The starting design is a nanobody (VHH) of 124 residues that sits against a largely helical surface of its target, a DUF4145 domain-containing protein from Ligilactobacillus salivarius. All structures and outcomes here are computed rather than measured, so real binding may differ.

Target sequence: MKDKTNYCYNRARTYLYEAQRGIEFVMSGDENRGELILNTLIRVGKAEARNEVGIKEYNEMLEKINTYAVEDHDLIDKLVRIRNCSRNYLNHASLKDF

Starting design: EVQLLESGGGLVQPGGSLRLSCAASGFTFSKYIMSWVRQAPGKGPEWVSGILHIDDEAYYARSVEGRFTISRDNSKNTLYLQMNSLRAEDTAVYYCAKERFITINGRYRILSHRGQGTLVTVSS

Predicted structure:
Amino acid sequence: MKDKTNYCYNRARTYLYEAQRGIEFVMSGDENRGELILNTLIRVGKAEARNEVGIKEYNEMLEKINTYAVEDHDLIDKLVRIRNCSRNYLNHASLKDF
Amino acid sequence: EVQLLESGGGLVQPGGSLRLSCAASGFTFSKYIMSWVRQAPGKGPEWVSGILHIDDEAYYARSVEGRFTISRDNSKNTLYLQMNSLRAEDTAVYYCAKERFITINGRYRILSHRGQGTLVTVSS
């Protein structure tokens, strides 16, 4: 449980960091690199969700990410939603560790 | 009608500071990404900075990161660019742009509207 919780925390930080990088690419005009990052996050998120590798709250975060992937949003909106979803998971995990 | 009115440009010595403002009207300012773009004499436009509409997260070109700060005040429909540690290569006309832009064939394209610009000259 504790080791799996630490794994999920580190994974969520990776999603946050990579989504933020994707946003930076799109904001600076590099749509292609931003899209590559988005597609990678979606692909990995689907695999992790399918294999239920995380704790319940983390898997719920992944299901939100999968929902954003199929909804009618443009590239920047999807990246921002993934970033915010990951940030929200991390904020709740930090509060519990108090 | 979308209007973007830049101000605050001028002549400043290297190492100096300026604060640019952009008064926006004709659209719901708080719902849009806003950007600063600059154009040096004889060069194409260059993206400088952008700010998200959702959480005011700021993004910068590598050439200005650490020296410039973009911000917005949704209650005043105003976008700002605080420019510190100015250098000669910062000399340009600075434009406020509604929305972000993309790169096409190595050139920046503004996706929506921009103002008339404000001139910043950095010279000894």
């Amino acid at each position: 449980m504790k080791d799996k919780t630490n794994y999920c925390y580190n994974r969520a930080r990776t999603y946050l960091y990579e989504a933020q990088r994707g946003i930076e690419f799109v904001m600076s005009g590099d749509e292609n690199r931003g899209e590559l990052i988005l597609n990678t996050l979606i692909r990995v998120g689907k695999a992790e969700a399918r294999n239920e590798v995380g704790i319940k709250e983390y898997n719920e975060m992944l299901e939100k990410i999968n929902t954003y992937a199929v909804e009618d949003h443009d590239l920047i909106d999807k990246l921002v939603r993934i970033r915010n979803c990951s940030r929200n998971y991390l904020n709740h995990a930090s509060l519990k560790d108090f | 009608e979308v209007q973007l009115l830049e101000s605050g440009g001028g002549l400043v010595q290297p190492g100096g500071s300026l604060r640019l403002s952009c008064a926006a009207s004709g659209f719901t300012f708080s719902k849009y990404i806003m950007s600063w773009v600059r154009q040096a004499p004889g060069k194409g436009p260059e993206w400088v900075s952008g700010i998200l509409h959702i959480d005011d997260e700021a993004y910068y070109a590598r050439s200005v990161e650490g020296r410039f700060t973009i911000s917005r005040d949704n209650s005043k429909n105003t976008l700002y660019l605080q420019m510190n540690s100015l250098r000669a290569e910062d000399t340009a006309v600075y434009y406020c742009a509604k929305e972000r832009f993309i790169t096409i064939n190595g050139r920046y394209r503004i996706l929506s509207h921009r103002g008339q610009g404000t001139l910043v000259t950095v010279s000894s």

Numbering is sequential along each chain and follows no antibody scheme. The binder's I33 in CDR1, W47 in the framework, and L52 and Y59 in CDR2 gather around target M27. Nearby, two acidic CDR2 residues pair with target arginines, while CDR3 lies along target V26, G29 and E31.

Trial 1 makes the edit I102L, and its predicted effect is to weaken binding. This CDR3 isoleucine rests against target E31, whereas the leucine variant cannot be placed reliably on the target. The two side chains differ only in branching, so shape may matter here.

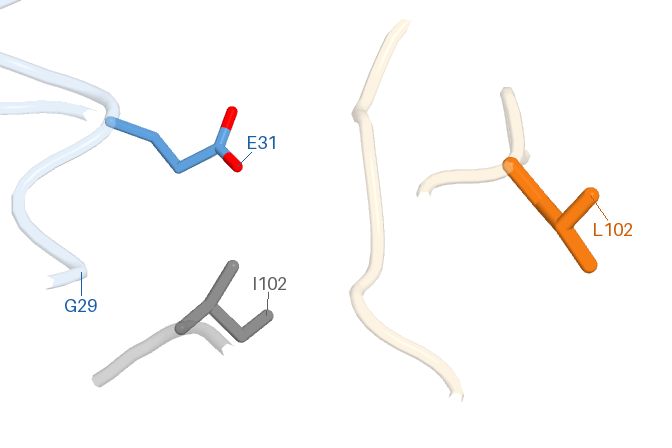
I102L is overlaid on the earlier pose, with the old side chain in gray, the new one in orange and target G29 and E31 in blue. Dashes in these pictures mark polar contacts in a single prediction; only those that persist from model to model count as bonds in the text.

Trial 2 pairs L52A with I54L, and predicted affinity worsens. In CDR2, L52 covers target M27 and V80, and I54 also touches V80. The variant has no dependable pose. Alanine probably gives up useful hydrophobic surface, but the two edits cannot be judged separately.

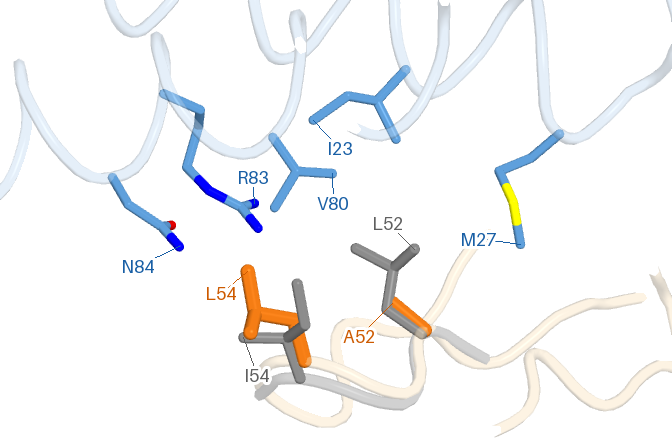
L52A and I54L are overlaid on the earlier pose near target I23, M27 and V80.

In trial 3, the binder with E57D is predicted to underperform the best design so far, still the starting one. Binder E57 forms a salt bridge with target R87. Aspartate keeps the charge but is one carbon shorter and may lack the reach, though the variant's placement is too uncertain to show this.

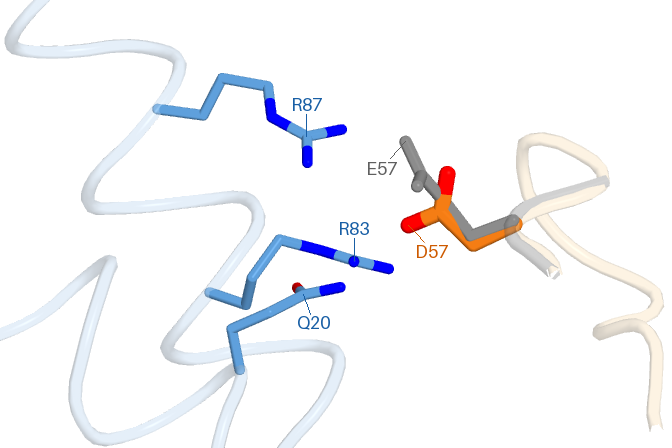
E57D is overlaid on the earlier pose beside target Q20, R83 and R87.

What Y59N is expected to do in trial 4 is weaken binding. The tyrosine lies across target Q20, I23, E24 and M27 and hydrogen-bonds to Q20. With asparagine no clear pose emerges, plausibly because a small amide cannot cover the helix as an aromatic ring does.

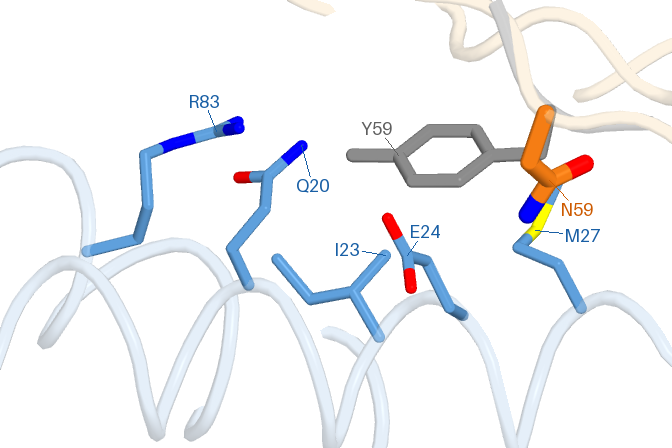
Y59N is overlaid on the earlier pose against target Q20, I23, E24 and M27.

Trial 5 combines D55L and F101Y, and computed affinity falls. Binder D55 makes salt bridges with target R83 and R87, while F101 in CDR3 only grazes the target from V26 to G29. Leucine cannot form those bridges, but with two edits and no trustworthy pose, the cause stays open.

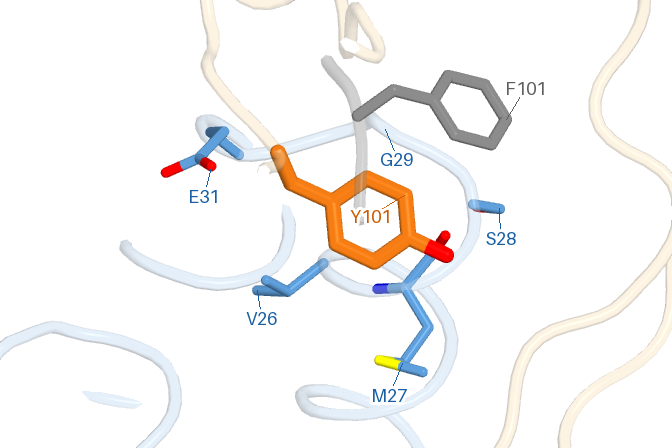
F101Y is overlaid on the earlier pose near target V26, M27, S28 and G29.

In trial 6, the binder with I33T and T103I is predicted to fall short of the best design so far. I33 packs against target M27 and I76, and T103 shares a backbone hydrogen bond with target G29. The new contacts are uncertain. A polar threonine may suit the hydrophobic patch poorly, although either edit could be responsible.

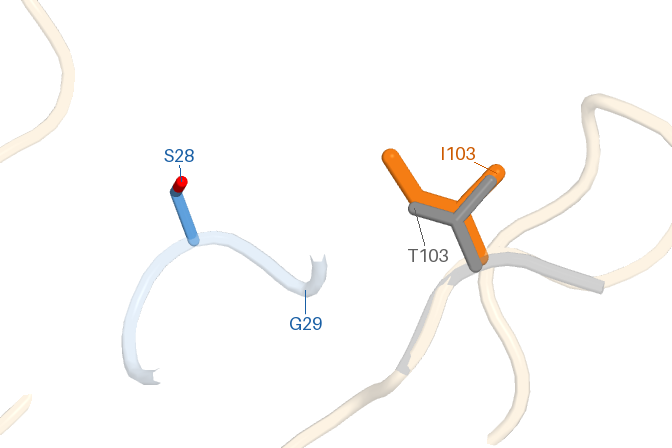
T103I is shown with target S28 and G29.

Trial 7 introduces D55G, which is expected to weaken binding. Glycine removes the carboxylate that pairs with target R83 and R87, and the variant finds no convincing pose. Both replacements tried at D55 discard its charge, which suggests that the acid is useful, though glycine may also loosen the loop.

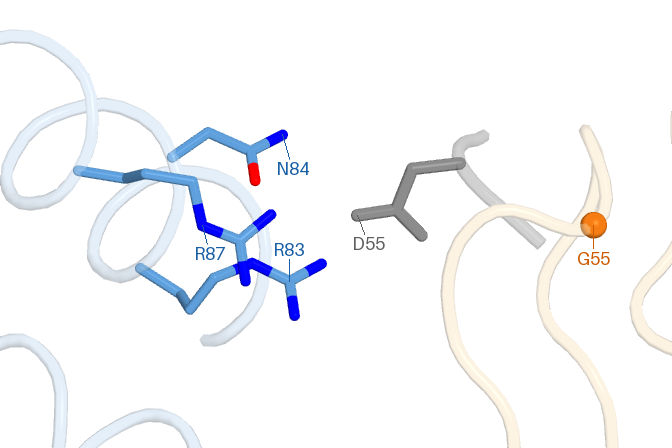
D55G is overlaid on the earlier pose beside target R83, N84 and R87.

Trial 8 makes F101V and I110R together in CDR3, and predicted affinity improves. Where phenylalanine only brushes the surface, V101 packs against target V26, E31 and L75, and its backbone hydrogen-bonds to target D74 and L75. I110 has no lasting contact, but R110 forms a salt bridge with target E31 and a hydrogen bond to the backbone of target V26.

Other contacts shift too. Binder R100 and I102 leave target E31, and T103 loses its bond to target G29. In exchange, binder I102 meets target D74, Y108 meets target E35, and H53 hydrogen-bonds to target D77. CDR3 seems to reseat itself on this acidic surface. The credit belongs to the pair, and both edits are carried forward.

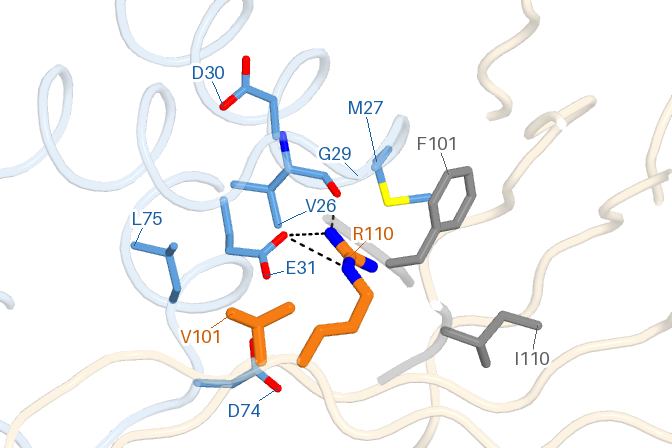
F101V and I110R are shown near target V26, E31, D74 and L75, with the old binder overlaid on the new pose.

In trial 9, the binder with I51W is predicted to outbind the best design so far, and the edit is kept. Either side chain at this CDR2 position only skims target M27, so direct contact does not explain the gain. Binder I54 picks up packing against target I76, as D55 does against target R83. Meanwhile, binder L52, H53 and E57 lose their contacts with target V80, D77 and R87, respectively. The bulky ring may act by repositioning the loop.

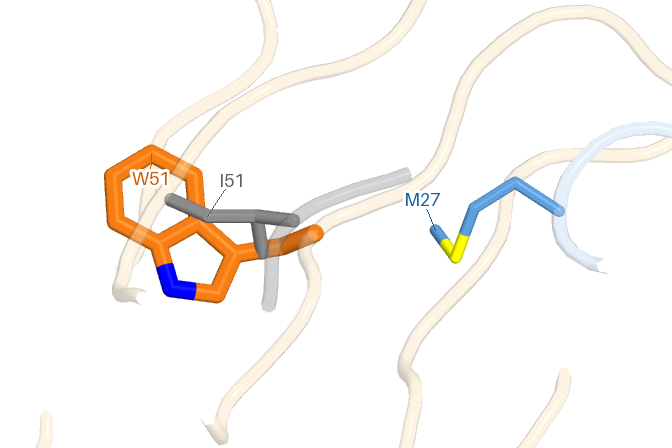
I51W is shown with target M27.

What Y108A is expected to do in trial 10 is strengthen binding, so it too is carried forward. The CDR3 tyrosine leans on target E35 and L75. Alanine instead touches target E31 and E35 and hydrogen-bonds to E35 through its backbone, while binder R110 gains packing against E31. A small side chain probably lets the main chain draw closer.

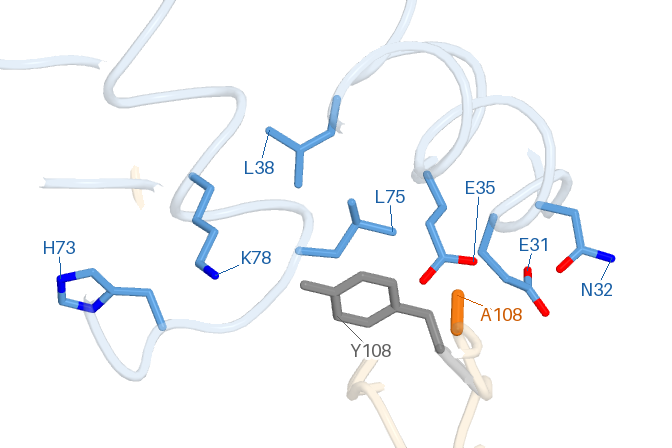
Y108A is shown among target E31, N32, E35 and L75.

Trial 11 makes the edit A108K, and modelled affinity worsens. Lysine still touches target E35, but loses the backbone hydrogen bond and the contact with target E31. Binder I33 and V101 also lose packing against target I76 and V26, respectively, and a salt bridge from binder R100 to target D74 breaks. Despite the acidic neighbors, small size appears to count for more than positive charge, and alanine stays.

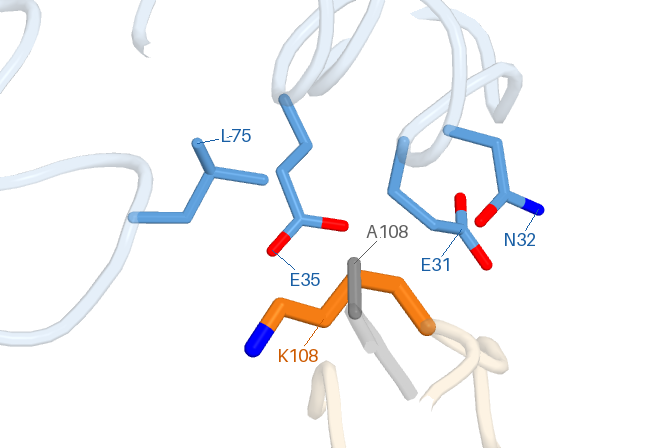
A108K is shown among target E31, N32, E35 and L75.

In trial 12, the binder with A58S is predicted to roughly match the best design so far, and the edit is not kept. Neither residue at this CDR2 position holds a steady contact with the target, so the added hydroxyl presumably has little to offer.

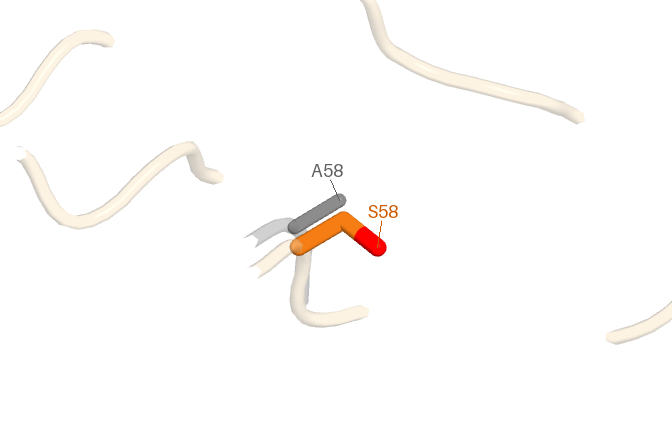
A58S is shown with no target residue close enough to draw.

Trial 13 introduces R100K, which is expected to leave binding about as it is. The CDR3 arginine packs against target D74 and forms a salt bridge with it, whereas lysine hardly reaches it. Binder I33 also loses contact with target I76. These contacts seem to contribute little, but with no gain, R100 remains.

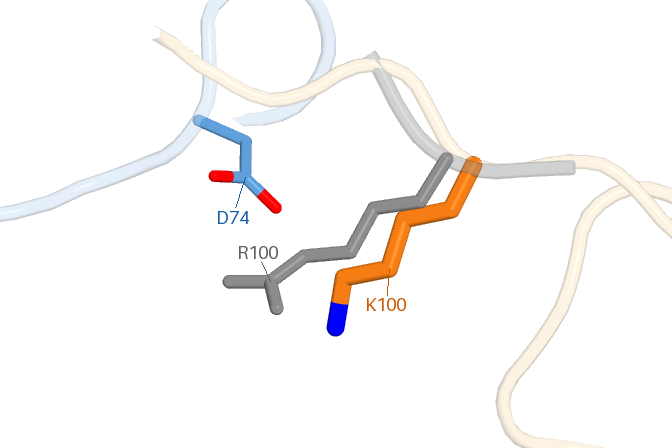
R100K is shown with target D74.

Trial 14 makes the edit R100H, and predicted affinity is roughly maintained. Histidine likewise makes only glancing contact with target D74, and binder I33 again parts from target I76. The edit is not adopted, but it supports the inference that this salt bridge is dispensable.

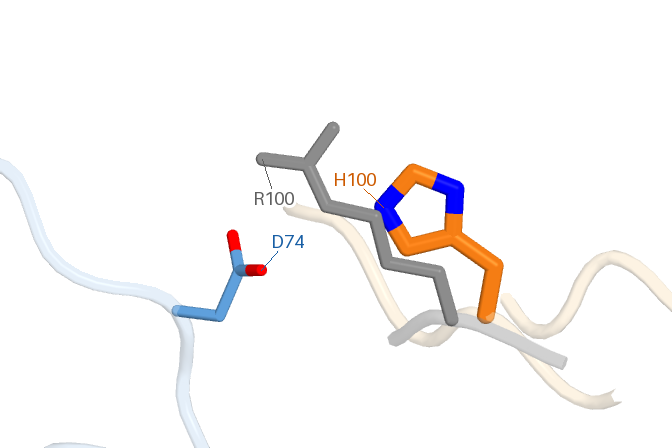
R100H is shown with target D74.

In trial 15, the binder with G50D is predicted to underperform the best design so far by a wide margin. This CDR2 glycine lies just within reach of target M27, and the aspartate variant cannot be placed with confidence. The likely reason is that it forces bulk and charge into a tight hydrophobic space. Glycine stays.

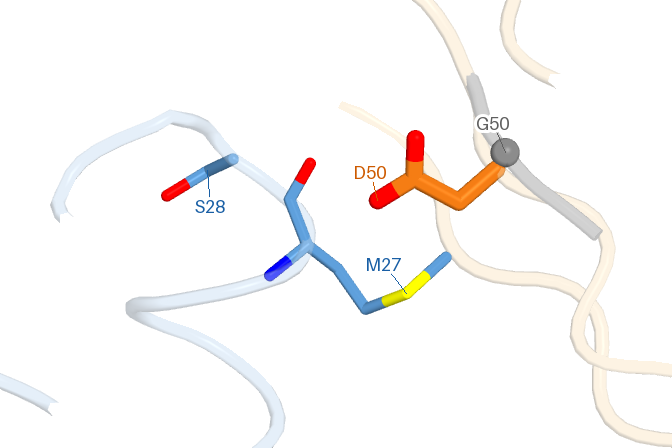
G50D is overlaid on the earlier pose beside target M27 and S28.

What G106N is expected to do in trial 16 is leave binding much the same. Glycine and asparagine both make only marginal contact with target E35, which suggests that this part of CDR3 is peripheral. The edit is not carried forward.

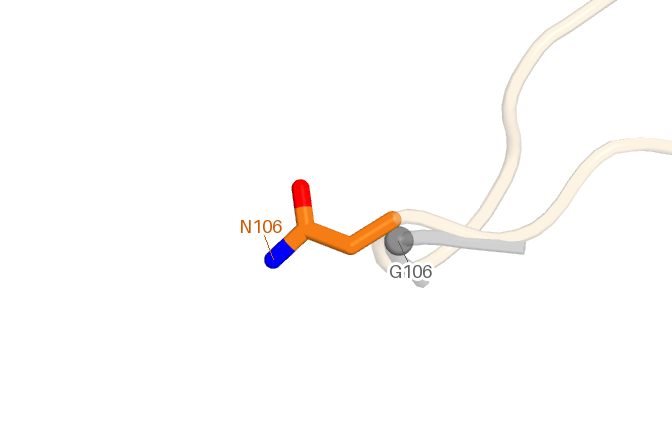
G106N is shown with no target residue close enough to draw.

The best design overall comes from trial 10 and carries I51W, F101V, Y108A and I110R. It is predicted to bind far better than the starting design, with a confidently modelled interface.

Final design: EVQLLESGGGLVQPGGSLRLSCAASGFTFSKYIMSWVRQAPGKGPEWVSGWLHIDDEAYYARSVEGRFTISRDNSKNTLYLQMNSLRAEDTAVYYCAKERVITINGRARRLSHRGQGTLVTVSS

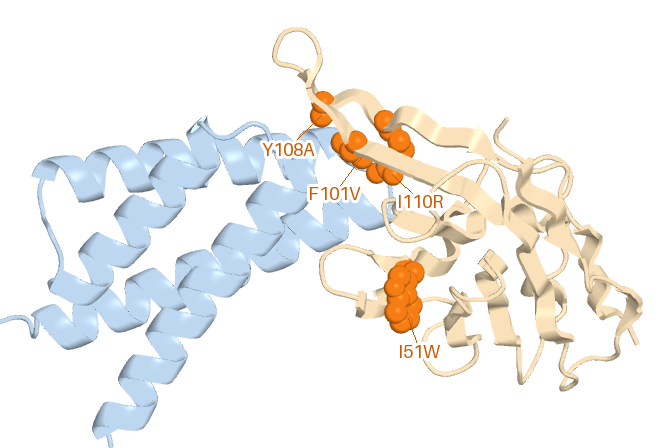
The whole final complex has the target in pale blue and the binder in pale orange, with the side chains changed by I51W, F101V, Y108A and I110R as orange spheres.

Against this target, the predictions favor a hydrophobic cradle around target M27, built from the binder's aliphatic I33 and L52 and aromatic W47 and Y59. Beside it, binder I54 covers target I76 and V80, and an acid at binder position 55 faces target R83. Tryptophan is favored at binder position 51, apparently for an indirect effect. In CDR3, the predictions favor valine at 101 against target V26 and L75 together with arginine at 110 against target E31, plus a small residue at 108 whose backbone can reach target E35.

Binder positions 58, 100 and 106 tolerate the replacements tried. The predictions argue against shortening E57 or swapping I102 for leucine, at least in the starting design. They also disfavor removing the ring at 59 or the charge at 55, placing a large side chain at 108 and, most strongly, putting aspartate in place of G50.